# Tuning a nanobody against a bacterial DUF1830 protein

The starting design is a 120-residue nanobody that sits across several strands and loops of its target, a bacterial DUF1830 domain-containing protein. Every structure and binding outcome here is a computer prediction, with nothing measured.

Target: MSLGCCSYRNDDDRMVILRCFGSDGFYLERVIFPFEVLNFVAPPEAEVEIWSHSIGSPELVATHPIRELVAPEPAELVNSN

Starting nanobody: EVQLVESGGGLVQPGGSLTLSCAASGFTFEIESMAWYRQAPGKKRELVAGVNGALSTYYMDSVKGRFTISRDNAKNSVYLQMNSLRAEDTAVYYCAAYAGRVSGGDFAYWGQGTLVTVSS

Numbering runs sequentially along each chain, without an antibody scheme. All three binding loops take part. In CDR1, Glu32 and Ser33 rest on the target's Arg30 and Val31. In CDR2, Tyr58 lies against target Phe33 and Pro34. In CDR3, Tyr98 and Phe107 cover a target surface that includes Met15, Ile17, Trp51 and His53. The framework contributes too, with Arg45 and Trp110 meeting target Ile55.

## Valine 102 to glycine, serine 103 to arginine, aspartate 106 to proline

In CDR3, Val102 grazes target Glu29, Ser103 has no lasting contact, and Asp106 hydrogen-bonds to target His53. Is this candidate a stronger binder than the starting design?

Prediction: Yes, stronger. It becomes the current lead.

The nanobody shifts position. Pro106 nestles against target Ile17, Arg19, Trp51 and Pro58, the Gly102 backbone bonds to that arginine, and Arg103 stays free. In CDR2, Asn52 gains a hydrogen bond to the target's Val31 backbone. A reshaped loop may fit better, though no single mutation can take the credit.

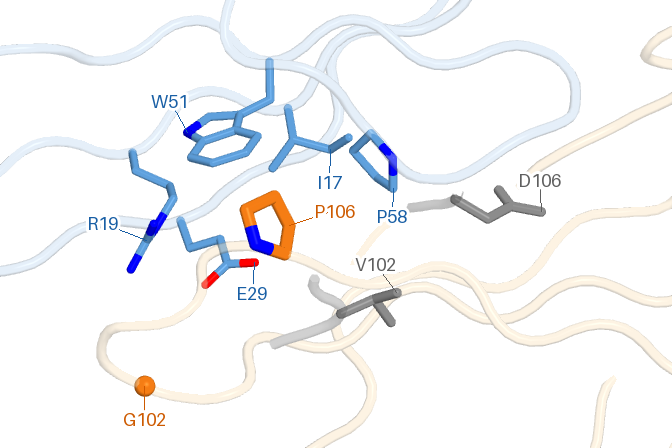
Aspartate 106 to proline and valine 102 to glycine near target Ile17, Arg19 and Trp51, with the old binder laid onto the new pose, old side chains gray, new ones orange and target residues blue. Dashes in these pictures mark polar contacts in a single prediction; the text counts only contacts that most of the models share.

## Glycine 53 to lysine

Gly53, in CDR2, just brushes target Arg30. Does lysine here reduce binding?

Prediction: Yes, it reduces it.

Lys53 lies against that arginine, while the binder's Asn52 and Ala54 lose contact with it. Repulsion between two positive charges is the likely cost.

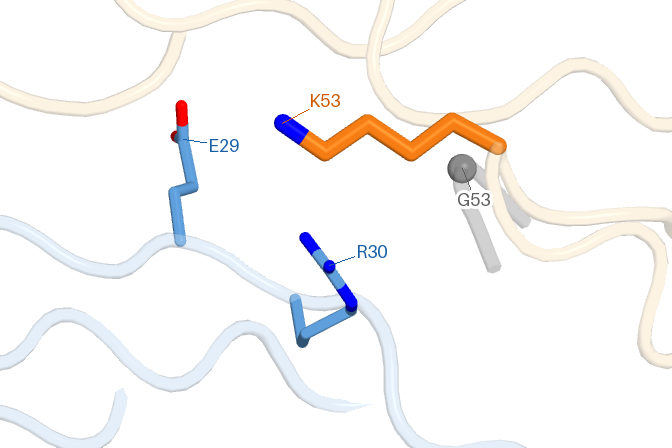
Glycine 53 to lysine, beside target Glu29 and Arg30.

## Glutamate 32 to tryptophan, serine 33 to valine, alanine 54 to glutamine

In the current lead, Glu32 forms a salt bridge with target Arg30 and bonds to the target's Val31 backbone. Ser33 touches that valine, and Ala54 that arginine. With these mutations, would the binder hold on more firmly?

Prediction: No, less firmly.

Trp32 moves to target Glu29, Val33 spreads over nearby hydrophobic residues, and Gln54 finds no stable partner. Losing the salt bridge and the hydrogen bonds from Glu32 and Asn52 probably outweighs the added packing.

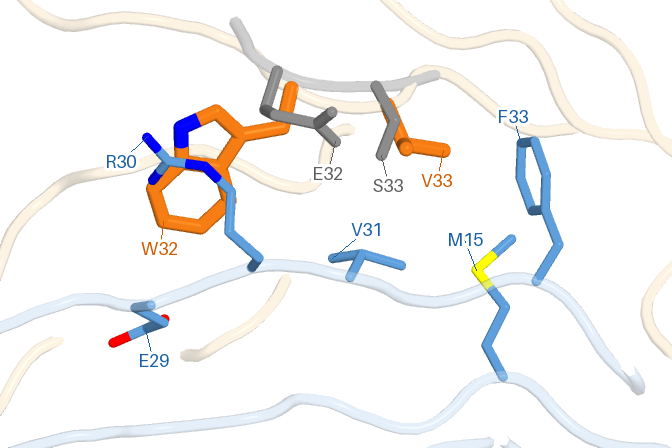
Glutamate 32 to tryptophan and serine 33 to valine near target Glu29, Arg30 and Val31, with the old binder laid onto the new pose.

## Serine 33 to valine

Ser33 touches only Val31 on the target. Does valine alone improve or worsen binding?

Prediction: It worsens it.

Val33 adds contacts with target Met15 and Phe33, but the binder loses the Glu32 salt bridge and Asn52's bond to the target backbone. The branched side chain may nudge its polar neighbors out of place.

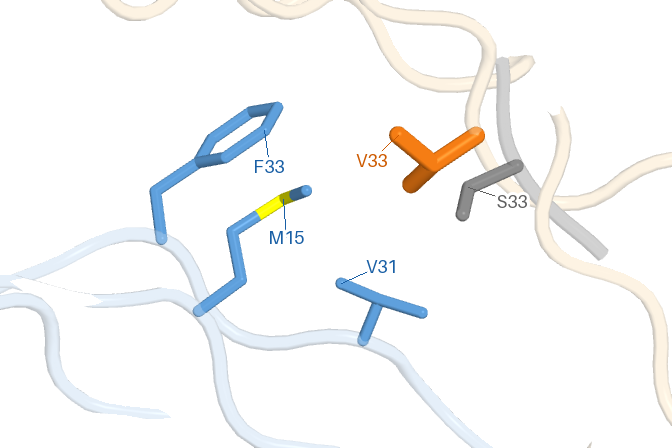
Serine 33 to valine, among target Met15, Val31 and Phe33.

## Asparagine 52 to alanine, tyrosine 98 to leucine, glycine 105 to threonine

Besides its hydrogen bond, Asn52 touches target Arg30 and Phe33. Tyr98 meets target Met15 and bonds to target His53, while Gly105 skims target Arg19 and Trp51. Does this trio help, hurt or leave binding alone?

Prediction: It hurts, by a lot.

Leu98 covers target Met15, Ile17, Val31 and His53, and Thr105 reaches target Trp51. But Ala52 has no amide to bond with, and Glu32 loses its polar links too, which plausibly contributes to the drop.

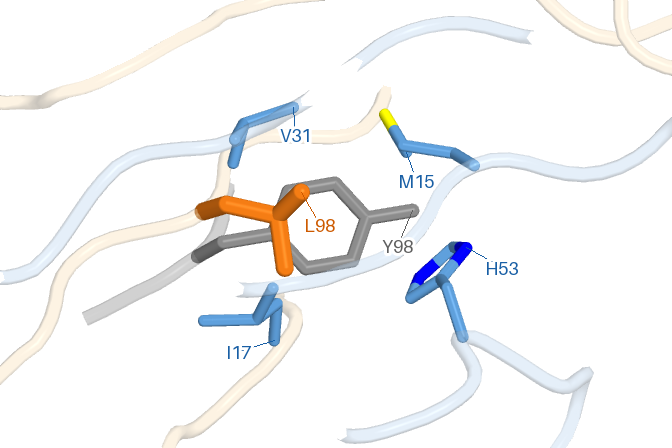
Tyrosine 98 to leucine, with target Met15, Ile17, Val31 and His53.

## Tyrosine 98 to leucine

This time only Tyr98 changes, giving up the ring that meets target Met15 and His53. Is the leucine candidate a stronger binder than the current lead?

Prediction: No, weaker.

Leu98 touches target Ile17 and His53, but loses the hydrogen bond and the methionine contact. The binder's Glu32 salt bridge also goes. Leucine's shape may suit this patch poorly.

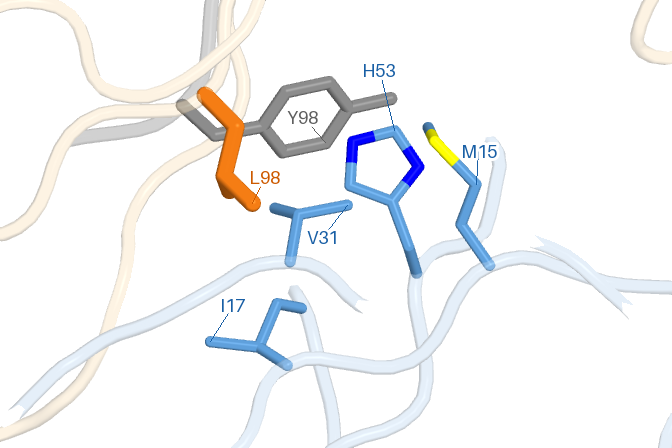
Tyrosine 98 to leucine alone, near target Met15, Ile17, Val31 and His53.

## Valine 51 to tryptophan, asparagine 52 to isoleucine, glycine 105 to aspartate

Val51 and Gly105 hardly reach the target, whereas Asn52 bonds to its Val31 backbone. Do these mutations reduce binding?

Prediction: Yes, they reduce it sharply.

Ile52 rests on target Val31 and Phe33 without a hydrogen bond, Trp51 and Asp105 add no firm contact, and Glu32 lets go of target Arg30. Again, hydrophobic contact seems a poor substitute for the polar links.

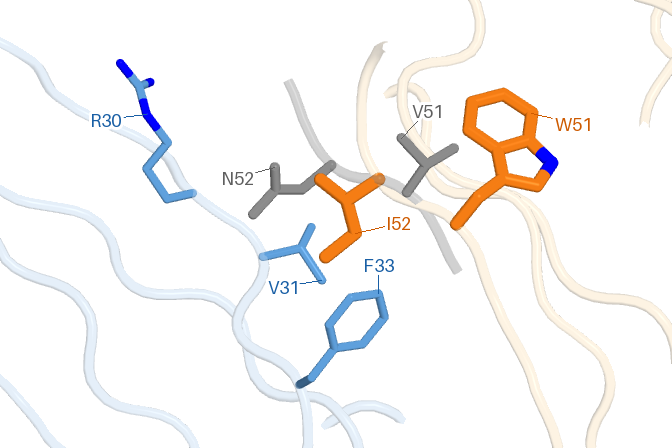
Asparagine 52 to isoleucine and valine 51 to tryptophan, by target Arg30, Val31 and Phe33.

## Tyrosine 58 to lysine

The Tyr58 ring lies against target Phe33 and Pro34. With lysine in its place, would the binder hold on more firmly?

Prediction: No, far less firmly.

No reliable binding arrangement emerges, so the new contacts are unknown. A flexible, charged chain is presumably a poor partner for two nonpolar rings.

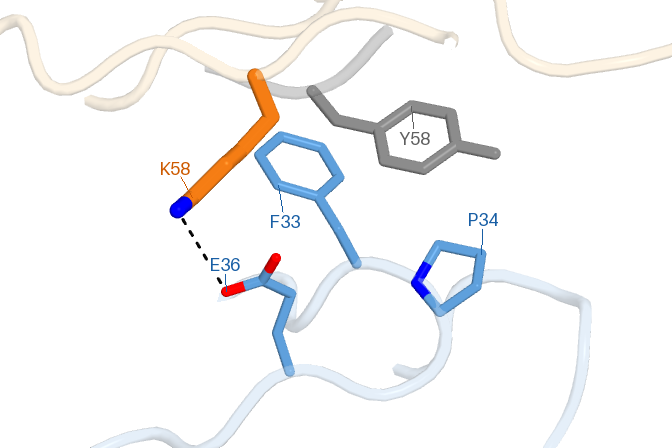
Tyrosine 58 to lysine, with target Phe33, Pro34 and Glu36.

## Asparagine 52 to threonine

Asn52 touches target Arg30 and Phe33 while bonding to the backbone between them. Does threonine, another polar residue, improve or worsen binding?

Prediction: It worsens it greatly.

The complex is too uncertain to read contacts from. Still, this mutation isolates position 52 and suggests that polarity alone is insufficient: the reach and geometry of the amide probably matter.

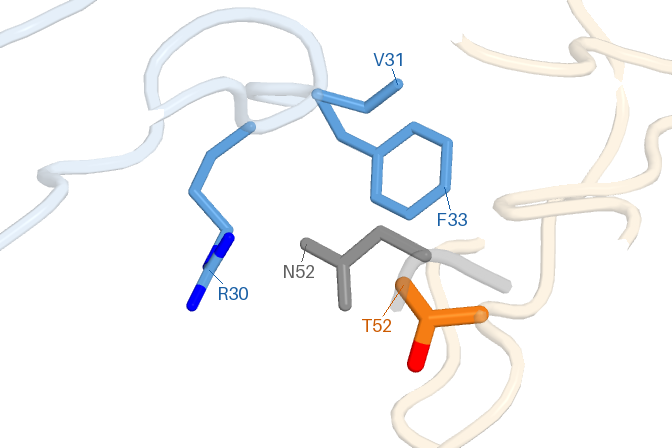
Asparagine 52 to threonine, with target Arg30, Val31 and Phe33.

## Serine 56 to phenylalanine

Ser56, in CDR2, sits at the fringe of target Phe33 and Glu36. Is phenylalanine here helpful, harmful or neutral for binding?

Prediction: Very harmful.

Phe56 presses against both residues, but the binder's Glu32 and Ser33 come away from target Val31. The bulky ring may win its local contact by levering CDR1 out of position.

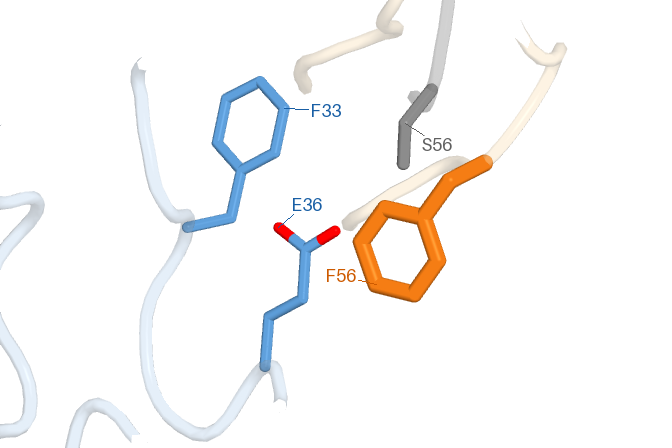
Serine 56 to phenylalanine, next to target Phe33 and Glu36.

## Glycine 53 to tyrosine, alanine 54 to tyrosine, glycine 105 to aspartate

Gly53 grazes target Arg30, Ala54 rests on it, and Gly105 lies near target Arg19 and Trp51. Is this candidate a stronger binder than the current lead?

Prediction: No, much weaker.

Asp105 meets target Trp51, but neither tyrosine settles on the target, and Asn52 loses its hydrogen bond. Two large rings may be more than this CDR2 turn can accommodate, though the mutations' effects cannot be separated.

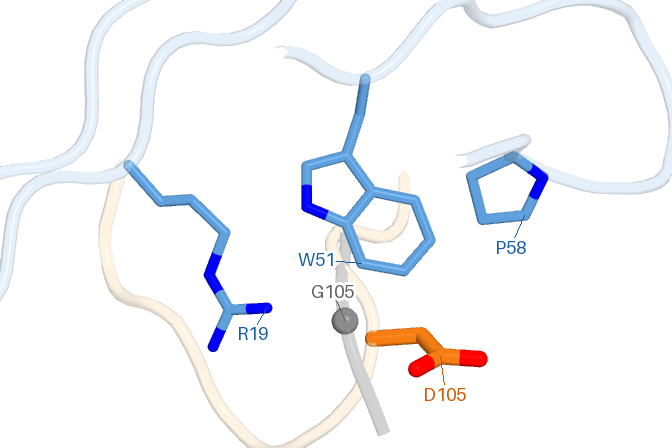
Glycine 105 to aspartate, near target Arg19, Trp51 and Pro58.

## Alanine 35 to tyrosine, tyrosine 58 to phenylalanine, alanine 99 to arginine

Ala35 in CDR1 and Ala99 in CDR3 lightly touch target Met15 and Glu29, respectively, and Tyr58 covers target Phe33 and Pro34. Does this combination reduce binding?

Prediction: Yes, severely.

The binder cannot be placed with confidence. Crowding from two enlarged side chains is plausible, so this does not show whether Tyr58 needs its hydroxyl.

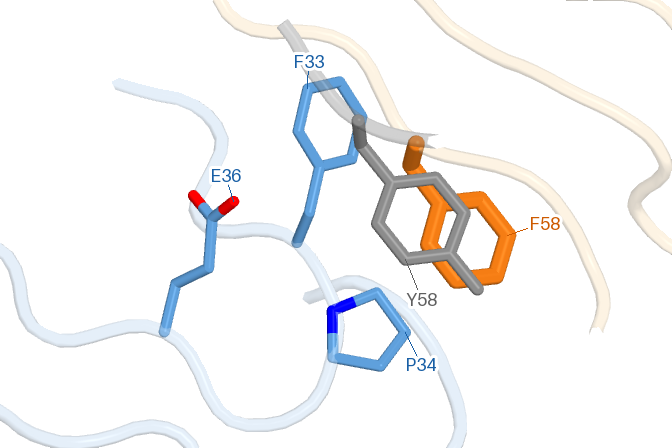
Tyrosine 58 to phenylalanine, with target Phe33, Pro34 and Glu36.

## Glycine 104 to glutamate

Gly104, in CDR3, only skims target Trp51. With glutamate here, would the binder hold on more firmly?

Prediction: No, about as firmly as before.

Glu104 is just as peripheral, which probably explains why its charge is tolerated. The current lead keeps glycine.

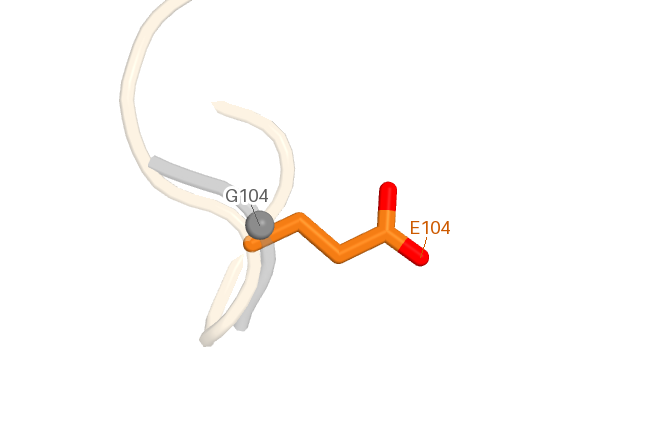
Glycine 104 to glutamate, with no target residue close enough to draw.

## Tyrosine 98 to isoleucine

Tyr98 lies against target Met15 and His53 and hydrogen-bonds to the histidine. Does isoleucine improve or worsen binding?

Prediction: It improves it. This candidate becomes the current lead.

Ile98 gives up the hydrogen bond but covers target Met15, Ile17, Val31 and His53, and the polar links of the binder's Glu32 and Asn52 survive. Both leucine candidates lose the Glu32 salt bridge. Since the two side chains are similarly hydrophobic, shape is the likely difference: isoleucine branches closer to the backbone and may fill the patch without disturbing those links.

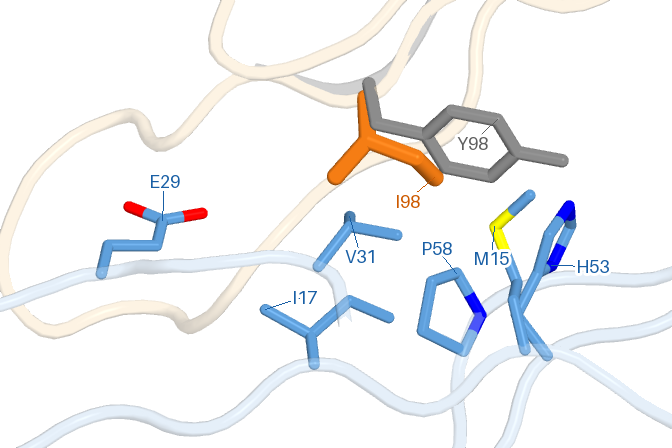
Tyrosine 98 to isoleucine, among target Met15, Ile17, Val31 and His53.

## Glycine 102 to asparagine

Gly102 bonds to target Arg19 through its backbone. Does asparagine help, hurt or leave binding alone?

Prediction: It hurts.

Asn102 keeps that bond, so the contacts do not explain the loss. Perhaps the loop needs a backbone shape that comes more easily to glycine.

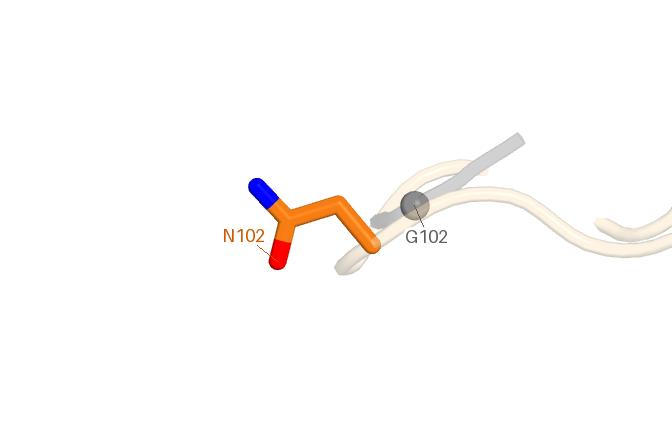
Glycine 102 to asparagine, with no target residue in drawing range.

## Valine 51 to alanine, serine 56 to arginine, isoleucine 98 to tyrosine

Val51 and Ser56 both brush target Phe33, and Ile98 fills the patch around target Ile17. Is this candidate a stronger binder than the current lead?

Prediction: No, far weaker.

Tyr98 regains its bond to target His53 but misses target Ile17, and framework Trp110 releases target Ile55. Ala51 and Arg56 remain marginal. Restoring tyrosine probably explains part of the drop, with the share of the other two unknown.

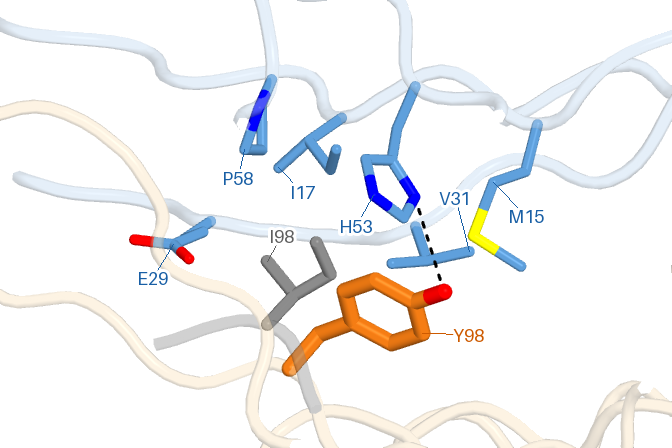
Isoleucine 98 to tyrosine, among target Met15, Ile17, Val31 and His53.

## Alanine 99 to asparagine

Ala99 makes only glancing contact with target Glu29. Does asparagine reduce binding?

Prediction: Yes, it reduces it.

Asn99 engages that glutamate no better, and the contacts offer no clear reason for the decline.

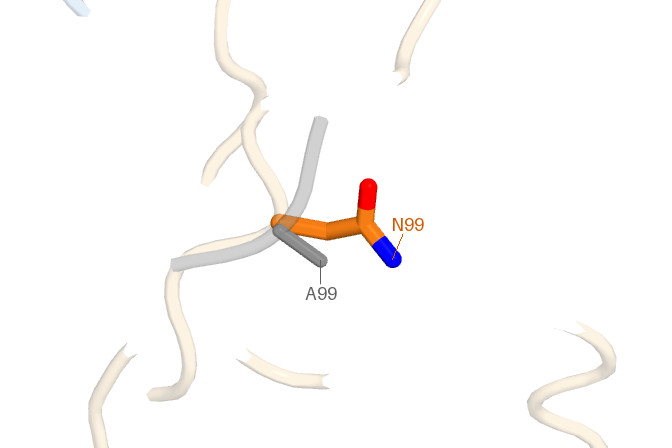
Alanine 99 to asparagine, with no target residue near enough to show.

## Tyrosine 58 to alanine

Tyr58 spans target Phe33 and Pro34. With it trimmed to alanine, would the binder hold on more firmly?

Prediction: No, much less firmly.

Ala58 still touches the phenylalanine but cannot reach the proline. Together with the lysine result, this suggests that the site needs a broad ring.

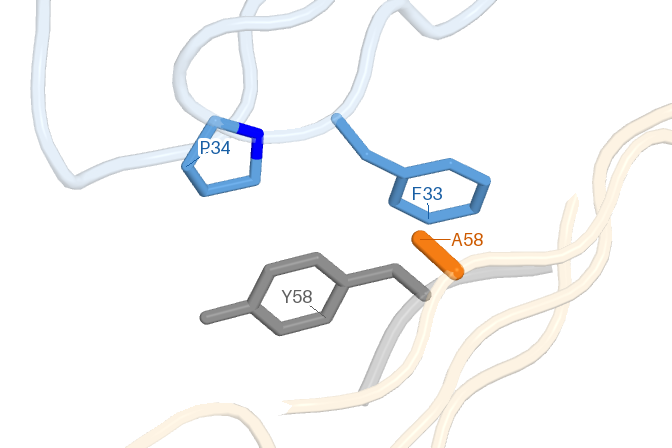
Tyrosine 58 to alanine, beside target Phe33 and Pro34.

## Arginine 103 to glutamine

In the current lead, Arg103 only grazes target Arg19. Does glutamine improve or worsen binding?

Prediction: It worsens it.

Gln103 makes no lasting contact. Removing a positive charge near another might seem attractive, and the contacts leave this result unexplained.

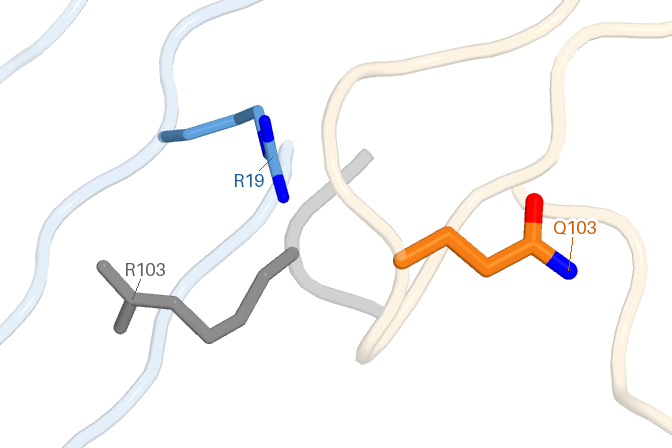
Arginine 103 to glutamine, near target Arg19.

## The final design

The best design carries tyrosine 98 to isoleucine, valine 102 to glycine, serine 103 to arginine and aspartate 106 to proline. It is predicted to bind far better than the starting design, with moderate confidence in the modelled interface.

Final nanobody: EVQLVESGGGLVQPGGSLTLSCAASGFTFEIESMAWYRQAPGKKRELVAGVNGALSTYYMDSVKGRFTISRDNAKNSVYLQMNSLRAEDTAVYYCAAIAGRGRGGPFAYWGQGTLVTVSS

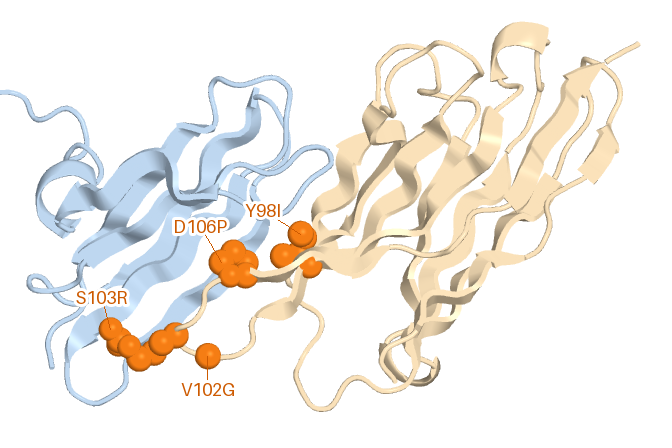
The final complex, with the target pale blue, the binder pale orange and the side chains that differ from the start as orange spheres.

## What this target wants from a binder

The predictions favor precise polar partners along the target strand carrying Arg30 and Val31. The binder's Glu32 supplies a salt bridge, and both Glu32 and Asn52 hydrogen-bond to the target backbone. Small neighbors at binder positions 33, 53, 54 and 56 appear to keep these links in place.

Around them, the predictions favor nonpolar surfaces of particular shapes: a tyrosine ring at binder position 58 against target Phe33 and Pro34, and isoleucine at 98, in preference to leucine or tyrosine, over target Met15, Ile17, Val31 and His53. In CDR3, they favor Gly102, Arg103 and Pro106 together, with the glycine backbone bonding to target Arg19 and the proline seated by target Trp51. Framework Arg45, Leu47 and Trp110 also touch the target, though no candidate tests them.

The changes to avoid are positive charge beside target Arg30, extra bulk at binder positions 33 and 56, and loss of the Asn52 amide or the Tyr58 ring. In these predictions, added packing does not pay when it displaces the polar links to the target's strand.